Reading mutations in a two-helix minibinder against NosL

The surface this binder covered had two parts: helical stretches near the target's N-terminus, and a cluster of loops and short helices from further along the chain, where nonpolar side chains lay among arginines and histidines. The target was NosL, a nitrous oxide reductase accessory protein from Burkholderiales, and the binder was a 67-residue design with two helices joined by a glycine-rich loop. All structures and outcomes here were computed, with predicted interface quality standing in for measured affinity.

Target sequence: MRPLRRRLLWTALGLGGGTAALGASLVSVLAPPLQRRDGLRADGRESPAPGNADAPGPGTEICIVAPPEPWDAASGIARDAPRTPSARSRCPVCGMFVARHPRWAAQVLHRDGQAQFFDSPLHLLLFLQAPARWRPGWQAADLPGRWLADHEDGHWVPLAQAHLVEGSRTPGPMRTPDLPAFADARRAGRHAAQEGGQVRPARALLQALPPALQALGPHRH

Starting binder: QEEEEEEDEEEREIRRFLRMFRRMLQRMMDYLRRRFIEGGGGEDSEYIIEMMDFIEDLLDEVYELLQ

Folding the sequences together gives this model.
């Protein structure tokens, strides 16, 4: 398999034209922002409603990107039990597919039976600070189900019992600092001994997110 | 022995290129992620997500190849 793997690596490198096409495509997407597409307003006010003039209100735009998922009574899973995200479930905070990194997954269960999935513990905590930012009408009090995947084995841990490692060298799904979650302090402590960081109860970080992690979320509410 | 050394040198060159490519993809992803997060599901979100999905697929392949 070594020679075949090297042939695959050479094939990837030999796609220099594909790399240039990718670069050109990304420049096309990036170049308009450099030209200040939104225009300069004399009063300096940004339109608070996001972009699509024909879109419904702000909450429905977020629903289109990462819609909440209704409880399926036929699933055999209790309404208040943690669910498995589908291959199409997206994080409302970052837009990425949740199923790509199941040991980083998180979820909230609304008392009305809807679920929202996240691709990292950090994004769950950011969401819980102000759920209405992503889901108008949602308040933290309406979200009794709160679950984090244990980073070692992927089983669902209630947020109230979870331990997070702040300052771990293990990058999150977006390859940035995040908060690996564990069912107990011993698991979290082993991770911290290997990858660095400090074990923190998840509820403590929900109440007081360190500024460096806060900065990875939206800058203004 | 000489053939094995040549293969090892070639593999090191490919790995250096893959690490450089990974850094470039990460910077592009960082930019797109910030646009998505700041936009809060706004007008550009759908094609930002399509670009992020494509780059994420490339990053997954590059990470796998560097294992």
């Amino acid at each position: 398999m070594r020679p075949l793997r090297r042939r695959l690596l050479w094939t990837a490198l030999g796609l220099g034209g594909g790399t240039a096409a990718l670069g050109a495509s990304l420049v096309s997407v990036l170049a308009p922002p450099l030209q200040r597409r939104d225009g300069l307003r004399a009063d300096g006010r940004e339109s608070p409603a996001p972009g699509n003039a024909d879109a419904p209100g702000p909450g429905t735009e977020i629903c289109i990107v990462a819609p909440p998922e209704p409880w399926d009574a036929a699933s055999g899973i209790a309404r208040d039990a943690p669910r498995t995200p589908s291959a199409r479930s997206r994080c409302p905070v970052c837009g990425m597919f949740v199923a790509r990194h199941p040991r980083w997954a998180a979820q909230v269960l609304h008392r009305d039976g809807q679920a929202q999935f996240f691709d990292s513990p950090l994004h769950l905590l950011l969401f819980l600070q102000a759920p209405a930012r992503w889901r108008p009408g949602w308040q933290a009090a309406d979200l009794p189900g709160r679950w984090l995947a244990d980073h070692e084995d992927g089983h669902w841990v209630p947020l109230a019992q979870a331990h997070l490692v702040e300052g771990s060298r293990t990058p999150g799904p977006m390859r940035t600092p995040d908060l690996p979650a564990f069912a107990d302090a011993r698991r979290a402590g082993r991770h911290a001994a290997q990858e660095g960081g400090q074990v923190r109860p998840a509820r403590a970080l929900l109440q007081a997110l360190p500024p460096a992690l806060q900065a990875l979320g939206p800058h203004r509410h | 022995q000489e053939e094995e050394e040549e293969e090892d040198e070639e593999e090191r060159e490919i790995r250096r290129f893959l690490r450089m490519f990974r850094r470039m993809l990460q910077r592009m992803m960082d930019y797109l992620r910030r646009r998505f997060i700041e936009g809060g599901g706004g007008e550009d979100s759908e094609y930002i997500i399509e670009m992020m999905d494509f780059i994420e697929d490339l990053l997954d392949e590059v990470y796998e190849l560097l294992q």

The starting design could not be placed reliably on the target. Each variant carried one new mutation and was compared with the incumbent, the best design up to that point.

E64K reversed a charge near the end of the binder's second helix. With no dependable pose, Glu64 had no assignable partners. The variant ranked about the same, and the start remained the incumbent. Lys64 found no consistent contact with the target.

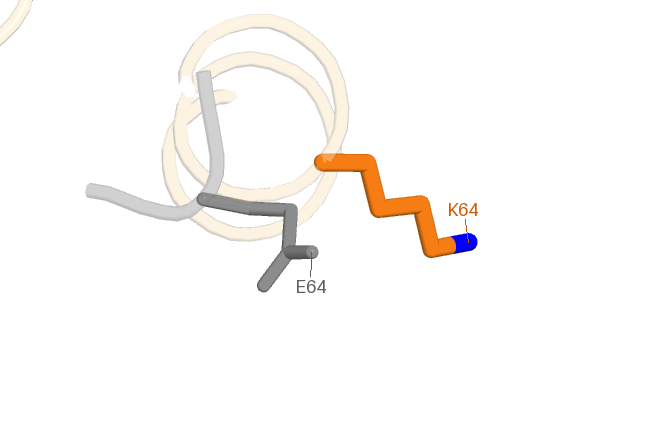
The E64K site, with no target residue near enough to draw; close-ups show the old side chain in gray, the new one in orange and target residues in blue. Here and below, any dashes link polar atoms that lie close in one sampled model; the description keeps to bonds found in a majority of the models.

G42T put a branched side chain into the binder's loop, where Gly42 likewise had no known partners. The ranking hardly moved, and the mutation was dropped. Thr42 only grazed the target's Glu61, apparently too little to anchor the binder.

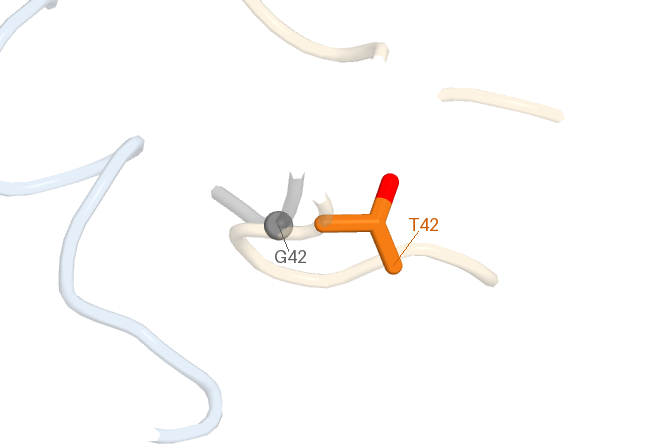
G42T, with the old binder laid onto the new pose and no target residue close enough to draw.

E56L replaced an acid in the second helix, again without established contacts, with a nonpolar residue. The modelled interface improved greatly, and this variant became the incumbent. Leu56 settled against the target's Met96, Arg100 and Met174. Two methionines and the hydrocarbon stem of an arginine make a good seat for leucine, whereas glutamate would have to shed water to sit there. That probably explained the gain, even with a positive charge nearby.

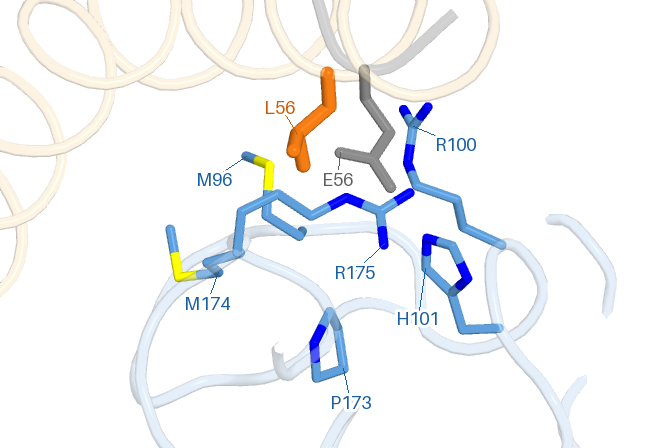
E56L with target Met96, Arg100, His101, Pro173, Met174 and Arg175.

L59N, one helical turn along, made a polar residue of a leucine that lightly touched the target's Arg175. It ranked worse and was discarded. Asn59 kept the faint contact, but the pose shifted: the binder's Tyr63 lost its packing against target Pro171 and Arg175, and the binder's Arg22 came close to the like-charged Arg175. Leucine may have mattered for holding its neighbours in position, and asparagine is also a poorer helix former.

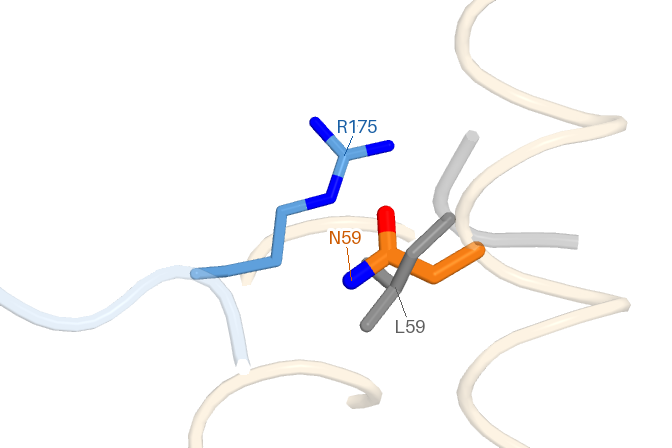
L59N beside target Arg175.

D57E lengthened a second-helix acid by one methylene group. Asp57 had formed a salt bridge with the target's Arg100. The modelled interface deteriorated sharply, so aspartate stayed. Glu57 merely brushed Arg100, and the binder's Leu56 and Asp60 lost their contacts with that arginine too. The hydrogen bond from binder Gln26 to the backbone of target Met174 also disappeared. Since the charge was unchanged, the likely problem was reach, with the longer acid upsetting a closely fitted group around Arg100.

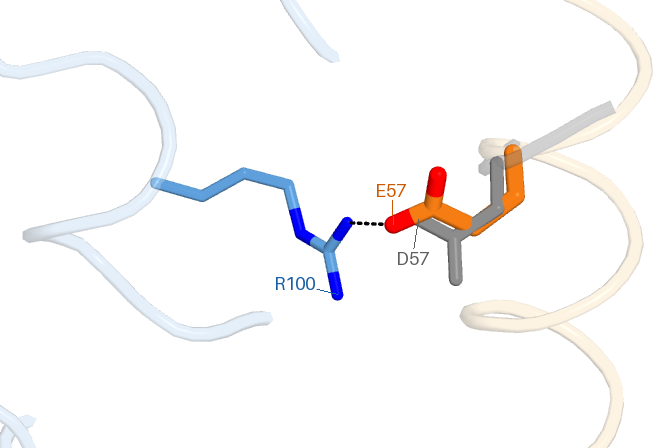
D57E beside target Arg100.

R34H altered a first-helix arginine that hydrogen-bonded to the backbone of target Ala215 and Gly217 and lay against His219. The variant ranked level with the incumbent and was not kept. His34 made no lasting target contact, which suggested that the arginine's interactions, good as they looked, were dispensable.

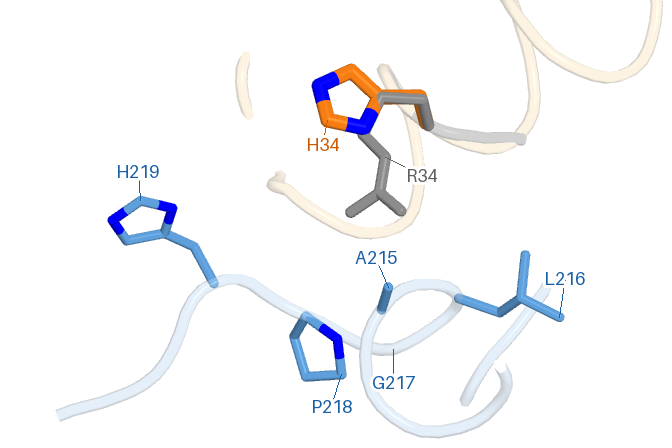
R34H with target Ala215, Leu216, Gly217, Pro218 and His219.

F17H changed the ring at a first-helix position that skimmed the target's Trp10 and Leu15. The modelled interface was about as good as before, and the incumbent stood. In a shifted pose, His17 rested on target Leu13, while the binder's Phe54 lost its contact with target Leu22. The contact gained and those lost may have roughly cancelled.

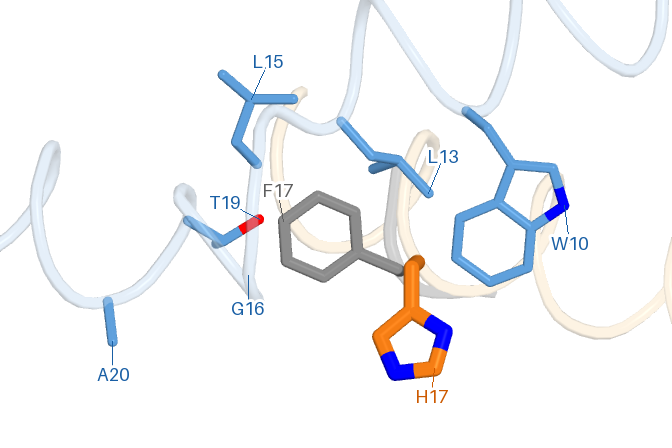
F17H with target Trp10, Leu13, Leu15, Gly16, Thr19 and Ala20.

M52W enlarged a second-helix residue that packed against the target's Met96. It ranked far lower and was rejected. The binder could no longer be positioned with confidence, leaving no new contacts to interpret. A plausible reading was that a flexible methionine could fit beside the loop bearing Met96, while a broad, rigid indole could not.

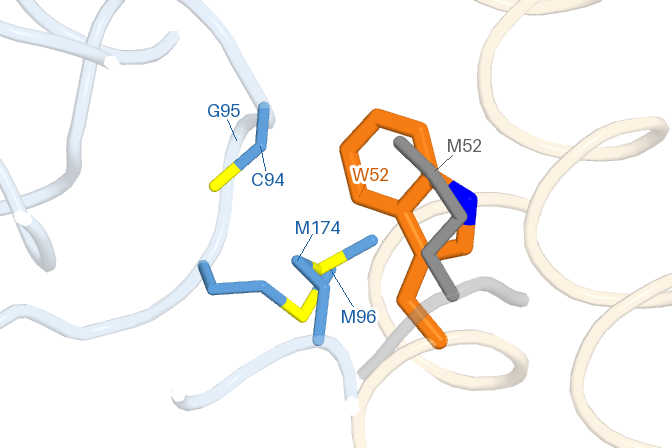
M52W with target Cys94, Gly95, Met96 and Met174.

L32E introduced a charge into the first helix, at a leucine with only a glancing contact to the target's Leu30. This mutation was expected to hurt badly, and Leu32 was retained. The prediction no longer settled on a trustworthy pose. So small a target contact did not explain so large a loss; the leucine may have helped hold the binder's own helices together.

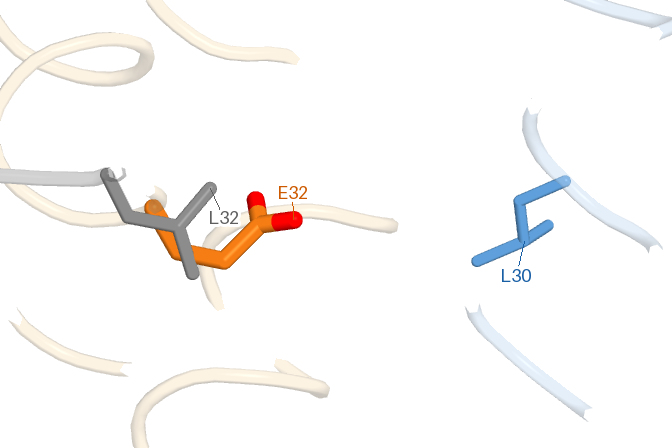
L32E near target Leu30.

E38D shortened an acid at the end of the first helix. Glu38 had lain against the target's His219 and hydrogen-bonded to both its side chain and its backbone. The variant ranked higher and became the incumbent, now carrying E56L and E38D. The pose shifted, with Asp38 keeping the bond to the His219 backbone and gaining a backbone hydrogen bond with target Arg220. The shorter residue perhaps let the helix end sit more comfortably against the target's C-terminal tail, although the shift made the cause hard to isolate.

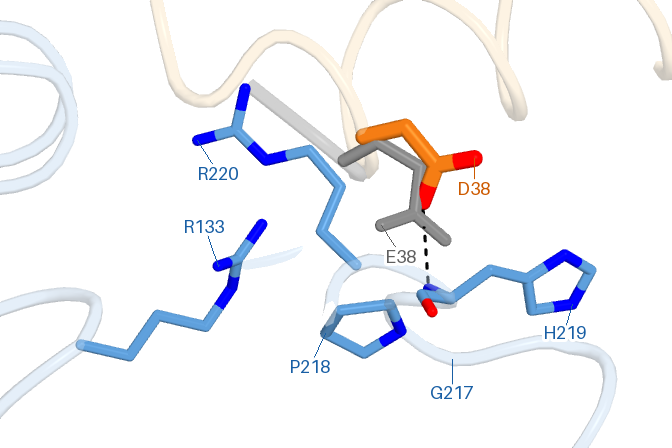
E38D, with the old binder laid onto the new pose, alongside target Arg133, Gly217, Pro218, His219 and Arg220.

G40V added bulk to the binder's loop, where Gly40 had fleeting contacts with target Pro58, Gly59, Ile62 and Arg133. The ranking was essentially unchanged, and glycine stayed. Val40 had no stable partner. As the pose moved, binder Glu7 gained packing and a salt bridge with target Arg6, and binder Ile14 met target Leu9, but these distant additions brought no net benefit.

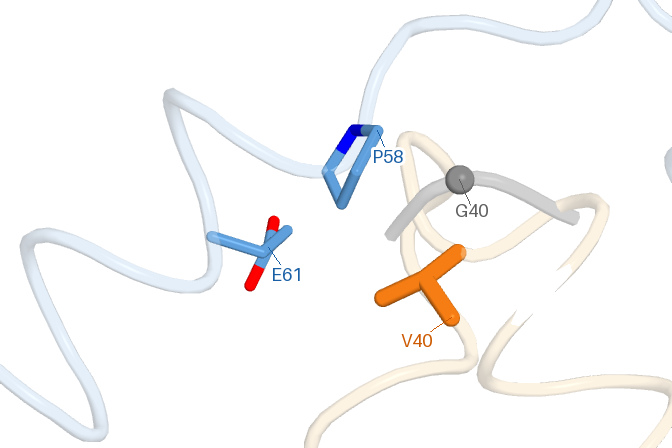
G40V, with the old binder laid onto the new pose, near target Pro58 and Glu61.

R33Y placed an aromatic ring in the first helix. Arg33 had hydrogen-bonded to the target's His123 and the backbone of Leu216, and packed against Met174 and Leu216. The modelled interface improved, and the mutation joined E56L and E38D in the incumbent. Tyr33 kept the bond to the Leu216 backbone and lay against Cys94 and Met174. Elsewhere, binder Ile14, Met29 and Phe36 gained contacts with target Leu9, Met96 and Val65 respectively, while binder Ile37 left Val93. Tyrosine probably suited this largely nonpolar site because it could still donate a hydrogen bond without bringing in a charge.

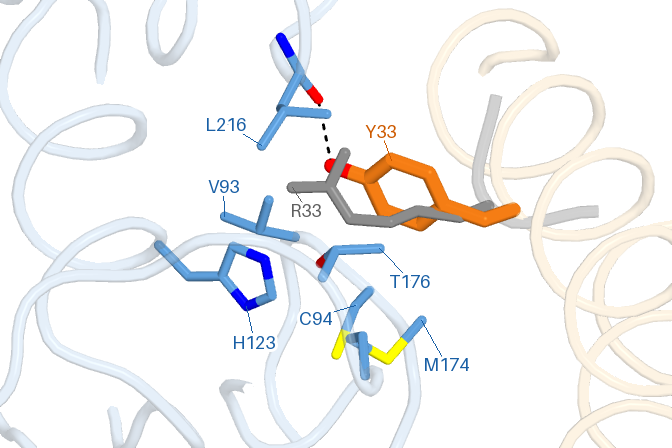
R33Y with target Val93, Cys94, His123, Met174, Thr176 and Leu216.

E43P put proline at the start of the second helix, where Glu43 made marginal contact with the target's Arg41. It ranked neither better nor worse and was set aside. Pro43 just reached target Glu61. Proline is often tolerated in a helix's first turn, and there was little interface here to disturb.

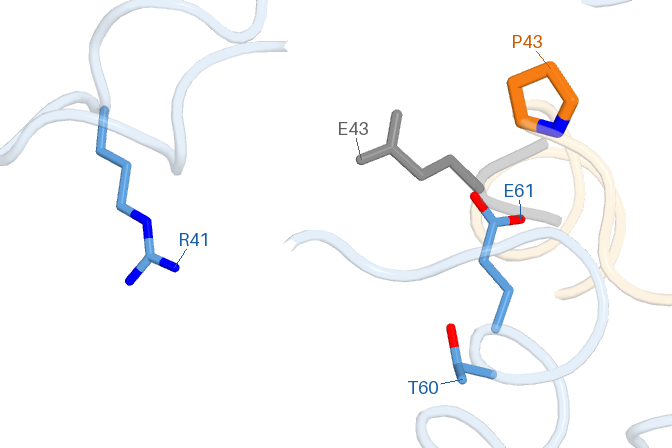
E43P with target Arg41, Thr60 and Glu61.

Y63E exchanged a second-helix ring for an acid. Tyr63 had rested against the target's Pro171 and Arg175. The mutation was expected to make little difference, and the incumbent was unchanged. Glu63 lost the proline contact but stayed against Arg175 and formed a salt bridge with it. Binder Phe36 and Ile49 picked up target Ile62 and Met96 respectively, while binder Glu7 lost target Arg5 and binder Met29 lost Met96. Ring packing and charge pairing seemed about equally acceptable at this edge.

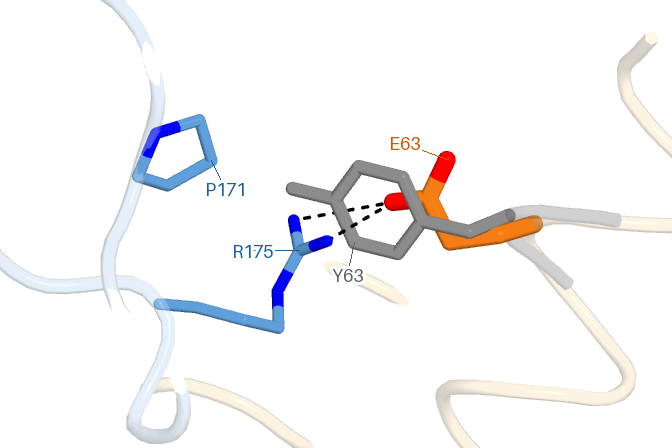
Y63E with target Pro171 and Arg175.

D60S removed a charge from the second helix. Asp60 had made salt bridges with the target's Arg100 and Arg175 and a hydrogen bond with His101. The variant ranked far worse and was not adopted. Ser60 managed only a hydrogen bond to Arg175. The pose shifted, and binder Glu7, Ile14 and Phe21 lost their packing against target Arg5, Leu8 and Leu15. A neutral hydroxyl evidently could not replace a carboxylate tying two arginines together, and losing that anchor may have loosened the distant contacts.

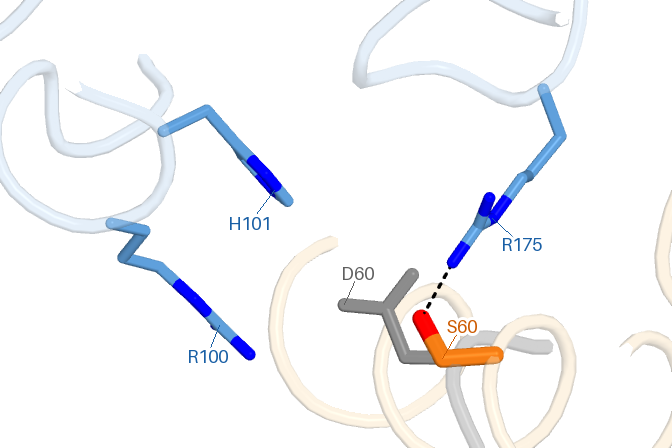
D60S with target Arg100, His101 and Arg175.

The best design overall carried R33Y, E38D and E56L. It ranked far better than the start and had a confidently predicted interface.

Final binder: QEEEEEEDEEEREIRRFLRMFRRMLQRMMDYLYRRFIDGGGGEDSEYIIEMMDFILDLLDEVYELLQ

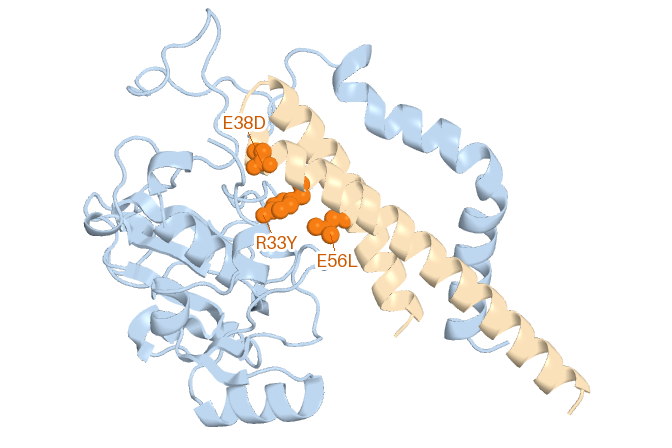
The whole final complex, with the target in pale blue, the binder in pale orange and the side chains that differ from the start as orange spheres.

For this target, the predictions favored a nonpolar centre bordered by precisely placed acids. Around the target's Cys94, Met96 and Met174, they favored leucine at binder position 56, methionine at 52 and a hydrogen-bonding tyrosine at 33. The basic patch of Arg100, His101 and Arg175 was best served by aspartates at binder positions 57 and 60, and aspartate at 38 suited the target's tail. Binder Asp53, paired with target Arg90 and Arg100, and Phe36, against Val65 and the Val93 to Gly95 loop, also contributed contacts but were never varied.

The changes to avoid were a bulky ring at 52, a longer acid at 57, loss of the charge at 60, and polar replacements for Leu32 and Leu59, despite how little those leucines touched the target. Binder positions 17, 34, 40, 43 and 63 tolerated the one substitution each received. Positions 42 and 64 were varied only before a reliable pose existed, so their apparent tolerance said little, especially as Glu64 formed a salt bridge with the target's Arg7 in the final model.